The starting design is a nanobody against an antibiotic biosynthesis monooxygenase from Dactylosporangium fulvum.

Target: MNSGEGGTVPSHTVRVIVYLRAAAGGAAALREAYRATDWAGGKVPGMLGCELLRDAEREDGYCVLSEWETLDAFRAWQLGPEHTARPSALRPFQDRRVAPHYRVFEPDPGD

Starting nanobody: EVQLVESGGGLVQAGGSLRLSCVASGIILEEHLIAWYRQPPGNERDWVATIYLEWTRYADSVKGRFTVSRDNAKNTLYLQMNSLEPEDTATYYCWDNEDDIWGQGTLVTVSS

The predicted pose of the binder on its target:
Amino acid sequence: MNSGEGGTVPSHTVRVIVYLRAAAGGAAALREAYRATDWAGGKVPGMLGCELLRDAEREDGYCVLSEWETLDAFRAWQLGPEHTARPSALRPFQDRRVAPHYRVFEPDPGD
Amino acid sequence: EVQLVESGGGLVQAGGSLRLSCVASGIILEEHLIAWYRQPPGNERDWVATIYLEWTRYADSVKGRFTVSRDNAKNTLYLQMNSLEPEDTATYYCWDNEDDIWGQGTLVTVSS
Repeated sequence: MNSGEGGTVPSHTVRVIVYLRAAAGGAAALREAYRATDWAGGKVPGMLGCELLRDAEREDGYCVLSEWETLDAFRAWQLGPEHTARPSALRPFQDRRVAPHYRVFEPDPGD
Repeated sequence: EVQLVESGGGLVQAGGSLRLSCVASGIILEEHLIAWYRQPPGNERDWVATIYLEWTRYADSVKGRFTVSRDNAKNTLYLQMNSLEPEDTATYYCWDNEDDIWGQGTLVTVSS
């Protein structure tokens, strides 16, 4: 969905949160691994943005938050050759206390 | 330890069908993103199809001819290949994206 006219973002956009921890190699190594991914900086078709976030209250907690035009766009990337061509550099930092280590959300339409 | 074992390859005439299997041990396949790749003789590996949970995606060259499916009770992934063409000749591998583990491959030869 195009938002170039200053209107509201369509309510069907999807947010994906990948839960990470710095325990495996510290924060610097995690940040470097994130920058090594092809999707860092939101350059994937259908991706509206991608950002590495640090837990403001827990020093070891991180996540990657990505936003996608549609669920189909996310799944096309997730299952496609760009994602499957190489192991994710972030795999060593996945938060193993969460299963699955990521969640897919869409806006709550309310009533 | 994680292992993937492909089988079902063989010689088939163009237009024919084969079903490949990928049996996994050490993981629950349903929980992993698994892909089929193929390596034509003298060439690099090409992506064929991916399955994760109930979602599938296919390379353009195989859409409509190949179908991936999973039998969770047998922890086995299948690749049903129909309307085979000589350019489908390759060694076919399954790949566990989550663990970066490849199977040994199974050879498919399609004769004209």

Numbering runs sequentially along each chain, with no antibody scheme. All structures and effects here are computed, not measured, each effect coming from a comparison of predicted interfaces.

The nanobody sits along the target's mostly helical stretch from R75 to R91. Its CDR2 residues T50, Y52, W55 and R57 gather around the target's L79, while L33 in CDR1 meets Q78. From the framework, Y37 hydrogen-bonds to the target's T84, and W47 covers G80 and P81. In CDR3, W95 lies against the target's T84 and P87, and the backbones of N97 and E98 hydrogen-bond to R91. Every mutant is built on the running best and compared with it.

## Mutant 1

What does R57L do in CDR2?

Result: The model finds binding about as likely as before. Leucine gives up arginine's hydrogen bond to the target's A76 backbone and its contact with G80, but still rests against A76 and L79. That bond appears dispensable here. The starting design remains the running best.

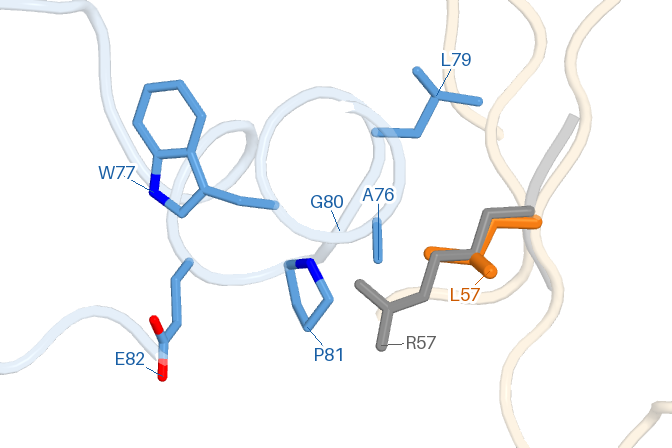
R57L beside the target's A76, L79 and G80, with the old side chain gray, the new one orange and target residues blue. Only one of the repeated predictions is pictured each time, with dashes for its possible hydrogen bonds; the text follows the consensus of the predictions, so the two can differ.

## Mutant 2

How does N97L fare in CDR3?

Result: The predicted chance of binding hardly moves. The backbone bond to the target's R91 gives way to leucine contacts with H83 and T84. The binder's E98 also reaches the target's H101, and D99 forms a salt bridge with the target's R96. Gains and losses seem to cancel, and the mutation is not kept.

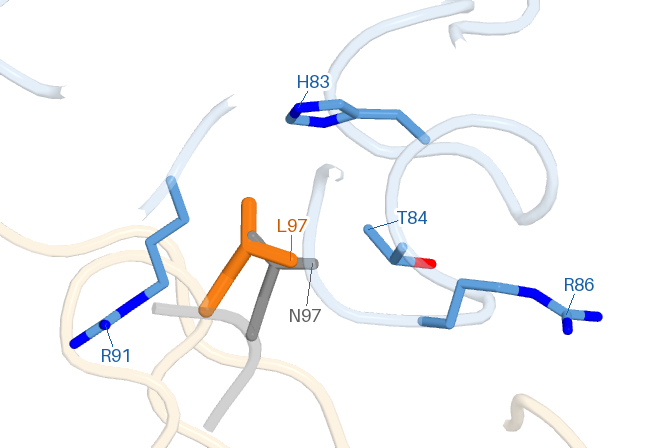
N97L with the target's H83, T84 and R91.

## Mutant 3

What happens with N97R+E98F?

Result: This mutant is more likely to bind, by the model. Both backbone bonds to the target's R91 go. Arginine, long and rich in hydrogen-bond donors, instead bonds to the target's H83 side chain and the backbones of H83 and R86, while lying along T84. The new phenylalanine meets the target's H101, and D99 pairs with the target's R96. Neither mutation can take the credit alone, and both enter the running best.

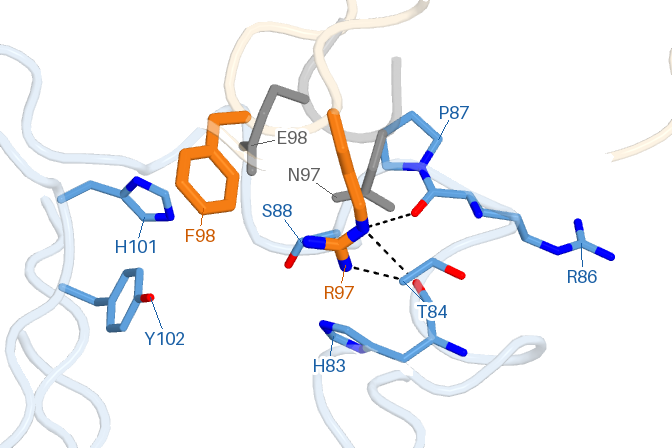
N97R+E98F with the target's H83, T84, R86 and H101.

## Mutant 4

Where does R57K+R97N lead?

Result: Binding becomes less likely in the model. Lysine stays beside the target's G80, bonding to the backbone of A76 instead of L79. The shorter asparagine loses arginine's hydrogen bonds and only grazes the target's H83 and R91. Position 97 is the likelier cause, though this pair cannot prove it. Both mutations are dropped.

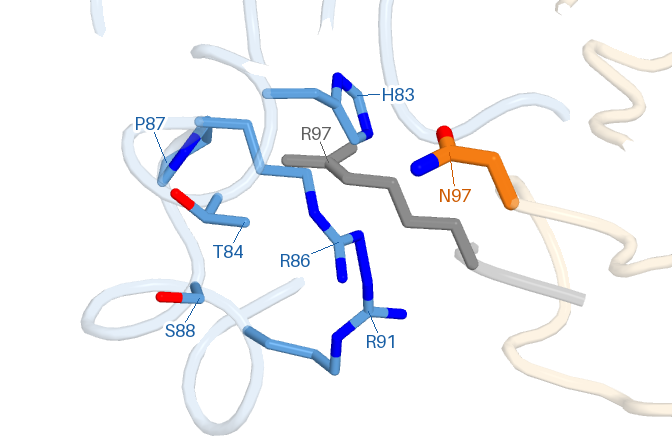
R97N with the target's H83, T84, R86 and R91.

## Mutant 5

What comes of enlarging the ring with F98W?

Result: The model rates binding far less likely. Phenylalanine lies against the target's H101, but with tryptophan the nanobody has no reliable placement. The double ring may be too bulky for that spot, so F98 stays.

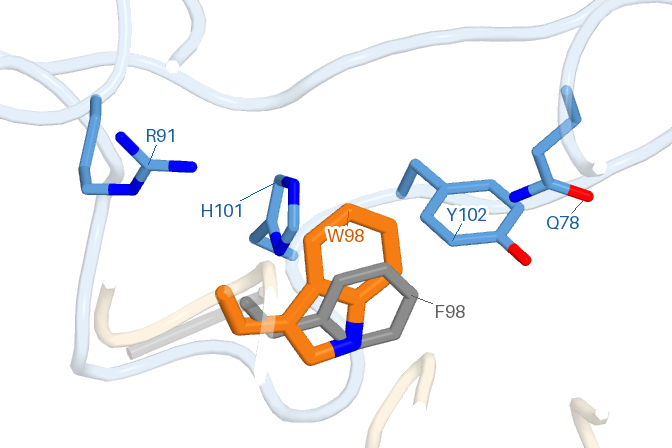
F98W near the target's H101 and Y102.

## Mutant 6

How does CDR3 respond to R97S+D99Y?

Result: By the model, this pair is less likely to bind, and its position on the target is uncertain. Serine is probably too short for arginine's bonds to the target's H83 and R86, and tyrosine lacks the charge to pair with R96. Either loss could matter, and neither mutation is kept.

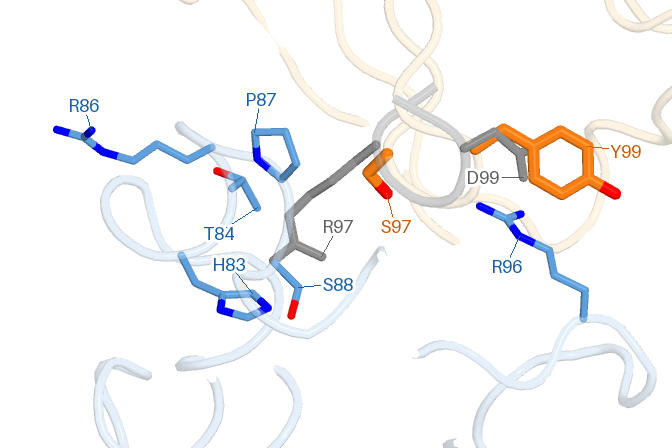
R97S+D99Y laid onto the earlier design's pose, with the target's H83, R86 and R96.

## Mutant 7

What about W55Y+R97Q?

Result: The predicted likelihood of binding falls sharply, with no dependable arrangement to inspect. Tyrosine offers a smaller ring where W55 covers the target's R75 and L79, and glutamine removes the charge beside H83. The two effects cannot be separated here. The running best stands.

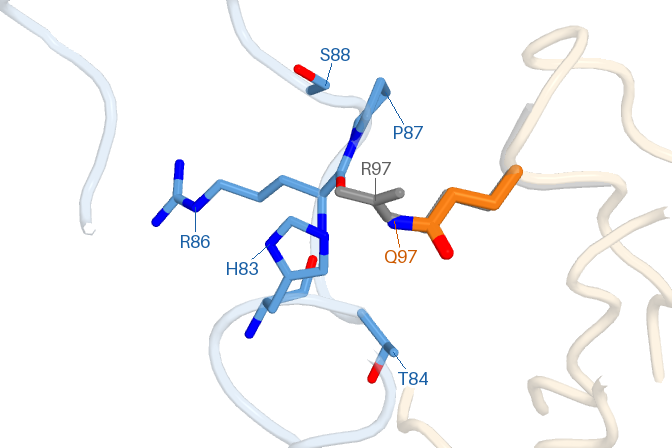
R97Q laid onto the earlier design's pose, near the target's H83, T84 and R86.

## Mutant 8

What does an aromatic ring do in R97Y?

Result: The mutant is less likely to bind, says the model, which cannot place it with confidence. A stiff ring probably cannot follow arginine's path to the target's H83 and R86 backbones. R97 is retained.

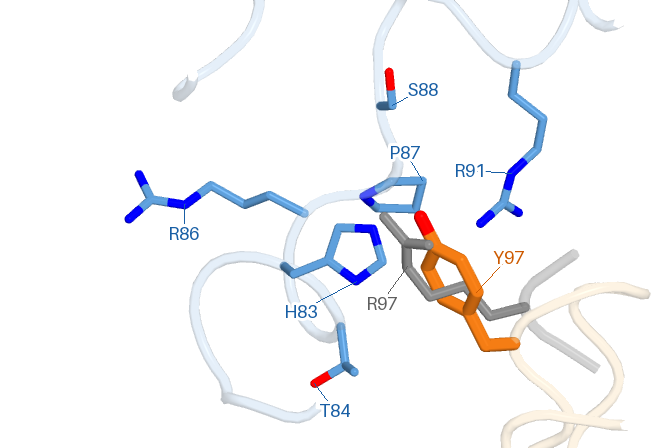
R97Y with the target's H83, T84 and R86.

## Mutant 9

How does W55R play out in CDR2?

Result: Modelled binding becomes much less likely, and the docking is unresolved. Tryptophan offers a broad, flat face to the target's R75 and L79. Arginine lacks that surface and would bring a positive charge close to R75. As a single change, this shows that the position matters, and W55 stays.

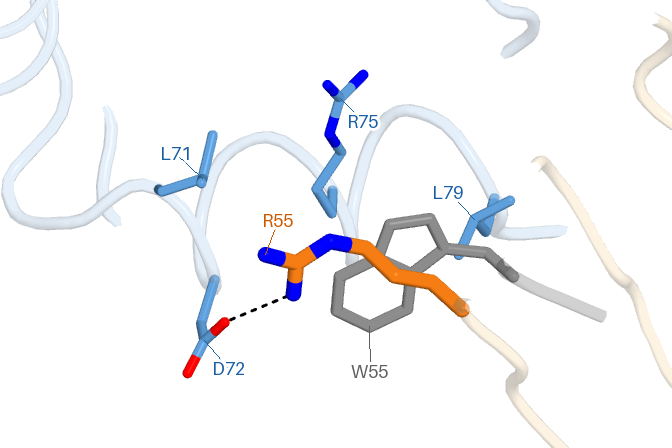
W55R beside the target's D72, R75 and L79.

## Mutant 10

What follows from W55M+D99G?

Result: The model judges this mutant far less likely to bind and finds no trustworthy fit. Methionine is hydrophobic but has no ring to spread over the target's R75 and L79. Glycine removes the salt bridge to the target's R96 and may loosen CDR3. The blame cannot be divided, and both are discarded.

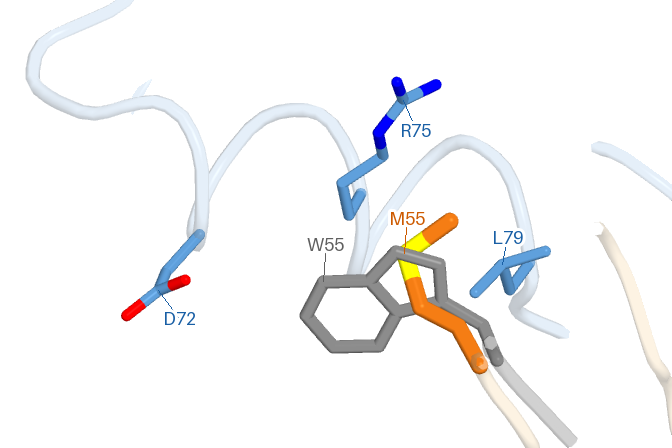
W55M beside the target's D72, R75 and L79.

## Mutant 11

What does a small polar residue do in F98S?

Result: Binding is far less likely, by the model, and no firm pose emerges. Serine cannot supply the ring that meets the target's H101. Since tryptophan also fares poorly, the site seems to favor a ring of phenylalanine's size. F98 remains.

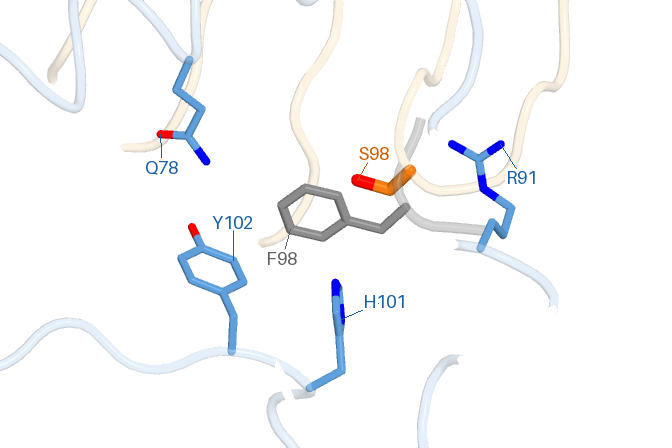
F98S near the target's H101 and Y102.

## Mutant 12

How does L33S+D99E compare?

Result: The modelled chance of binding drops steeply, leaving the placement in doubt. Serine removes the hydrophobic bulk that L33 sets against the target's L79 and T84. Glutamate keeps the charge that pairs with the target's R96, on a longer arm. The first change looks more disruptive but is not isolated. Neither is adopted.

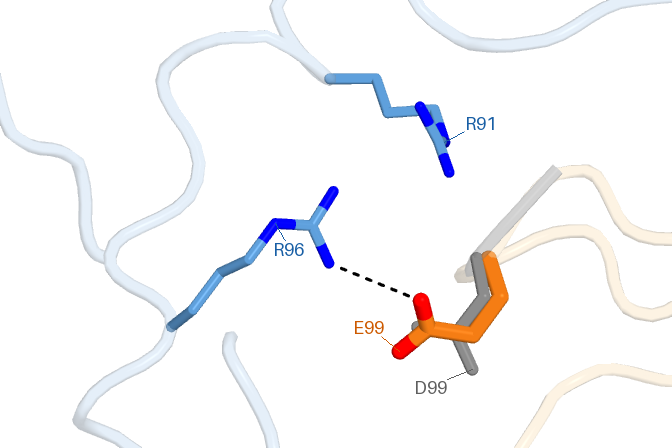
D99E with the target's R91 and R96.

## Mutant 13

What does L33T do by itself in CDR1?

Result: It makes binding much less likely in the model, again without a credible pose. Threonine is shorter and more polar than leucine, and probably cannot fill the space by the target's L79 and T84. L33 stays.

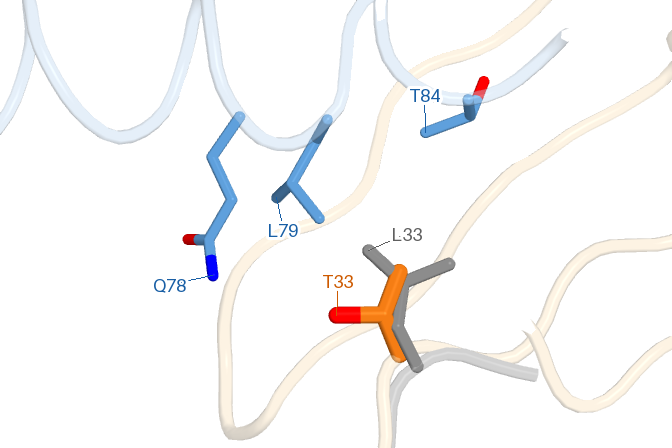
L33T with the target's Q78, L79 and T84.

## Mutant 14

What happens when Y52V replaces a CDR2 ring?

Result: This mutant is far more likely to bind, by the model. Valine keeps only the contact with the target's L79, giving up tyrosine's contacts with Q78 and Y102 and its hydrogen bond to Y102. Around it, the binder's T50 bonds to the L79 backbone, W47 regains P81, and L33 shifts from T84 to Q78, while D99 loses its salt bridge. The smaller side chain may let its neighbors settle better. Y52V joins the running best.

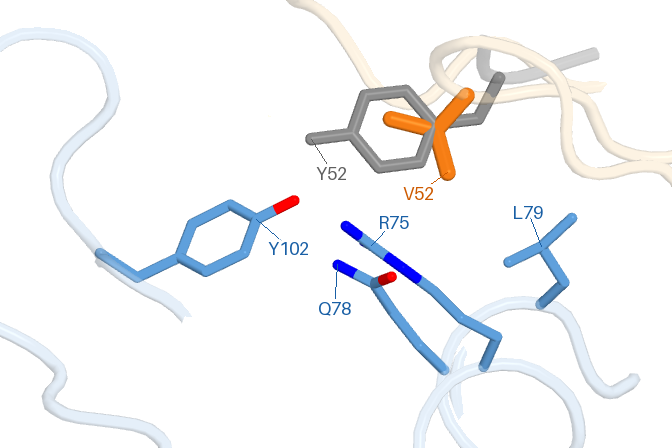
Y52V with the target's Q78, L79 and Y102.

## Mutant 15

How does L33T behave alongside V52?

Result: Once more the model makes binding far less likely. Threonine only brushes the target's Q78, where leucine sits snugly. The binder's T50 also loses its bond to the L79 backbone, and F98 leaves the target's Y102. Leucine's reach seems important in both settings, so it is kept.

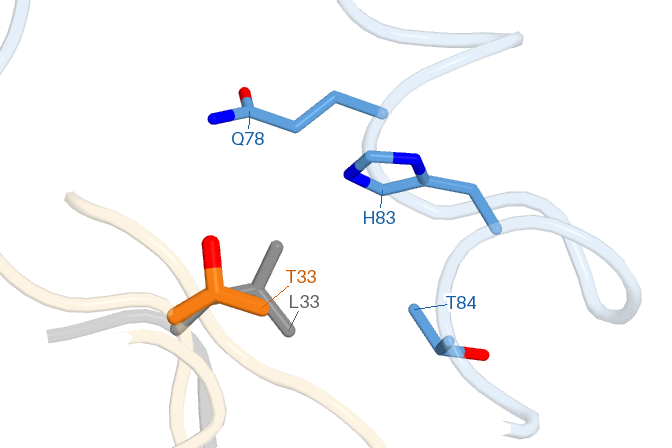
L33T with the target's Q78, H83 and T84.

## Mutant 16

What does R97Q do on its own?

Result: The mutant is about as likely to bind, by the model. Glutamine preserves the hydrogen bonds to the target's H83 and R86 backbones, though it loses the H83 side-chain bond and the contacts with T84, P87 and S88. In this setting, reaching those backbones seems to matter more than charge. R97 stays.

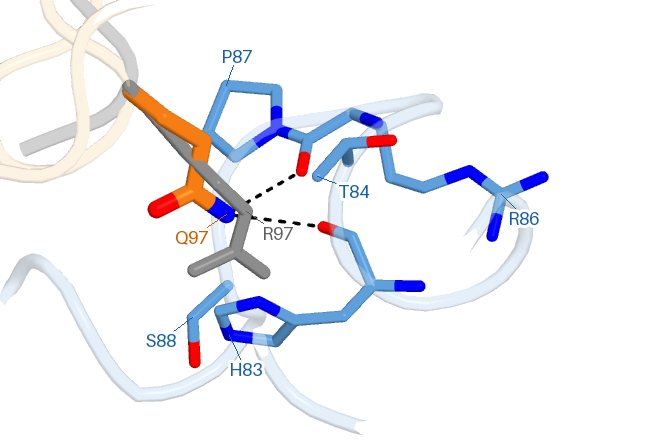
R97Q with the target's H83, R86, P87 and S88.

## Mutant 17

What does W95Y do at the base of CDR3?

Result: The model finds binding more likely. Tryptophan presses against the target's T84, R86 and P87, whereas tyrosine only skims them, and the binder's Y37 regains a hydrogen bond to T84. The smaller ring may make room for that bond, though the contacts explain the gain only partly. W95Y is carried forward.

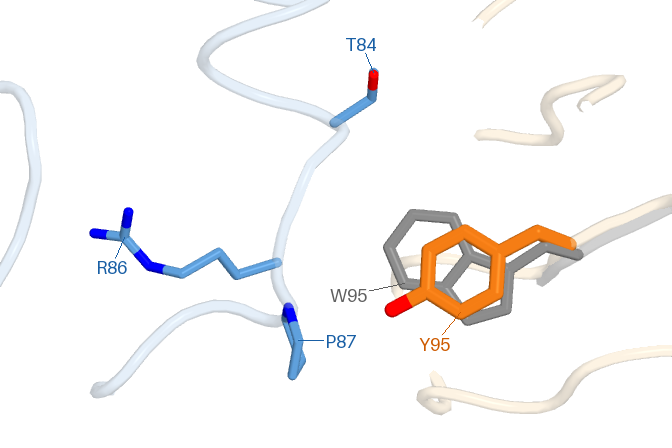
W95Y with the target's T84, R86 and P87.

## Mutant 18

How does R57F fare in CDR2?

Result: Predicted binding is much less likely, with no secure placement. Phenylalanine cannot make arginine's bond to the target's A76 backbone, but leucine lacked it too and was tolerated earlier. The rigid ring more plausibly crowds the target's L79 and G80. R57 stays.

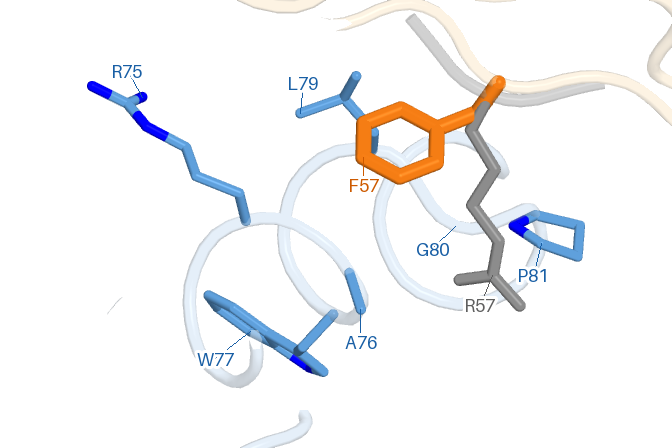
R57F laid onto the earlier design's pose, near the target's A76, L79 and G80.

## Mutant 19

And what of R57K alone?

Result: The model sees essentially no change in the likelihood of binding. Lysine, also long and flexible, reproduces the bond to the target's A76 backbone and the contacts with L79 and G80. The running best is unchanged.

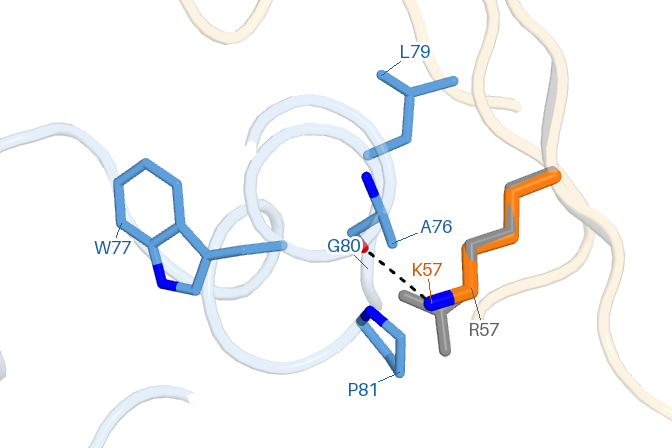
R57K with the target's A76, L79 and G80.

## What this target wants

The overall best carries Y52V+W95Y+N97R+E98F. By the model, it is far more likely to bind than the starting design, and its interface is confidently predicted.

Final nanobody: EVQLVESGGGLVQAGGSLRLSCVASGIILEEHLIAWYRQPPGNERDWVATIVLEWTRYADSVKGRFTVSRDNAKNTLYLQMNSLEPEDTATYYCYDRFDDIWGQGTLVTVSS

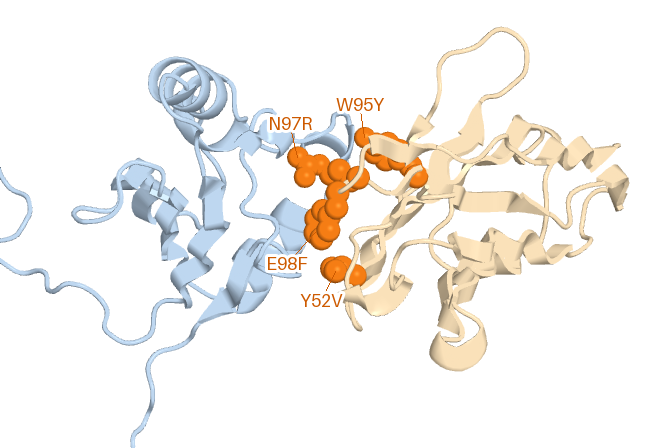
The whole final complex, with the target pale blue, the binder pale orange and the side chains that differ from the start as orange spheres.

Around the target's Q78 and L79, the predictions favor leucine at binder position 33, a compact valine at 52 and tryptophan at 55, which also covers the target's L71, D72 and R75. Position 57 accepts a flexible side chain such as arginine or lysine. The binder's T50 and Y37, never varied, hydrogen-bond to the target's L79 and T84.

In CDR3, the predictions favor tyrosine over tryptophan at 95 and phenylalanine at 98, against the target's H101 and Y102. Position 97 suits a long hydrogen-bond donor, arginine or glutamine, that reaches the target's H83 and R86 backbones.

They disfavor small polar residues at 33, replacing W55, phenylalanine at 57, tyrosine at 97, and either serine or tryptophan at 98. Fit appears to count for more than the amount of contact, since the smaller residues at 52 and 95 each touch less of the target yet make predicted binding more likely.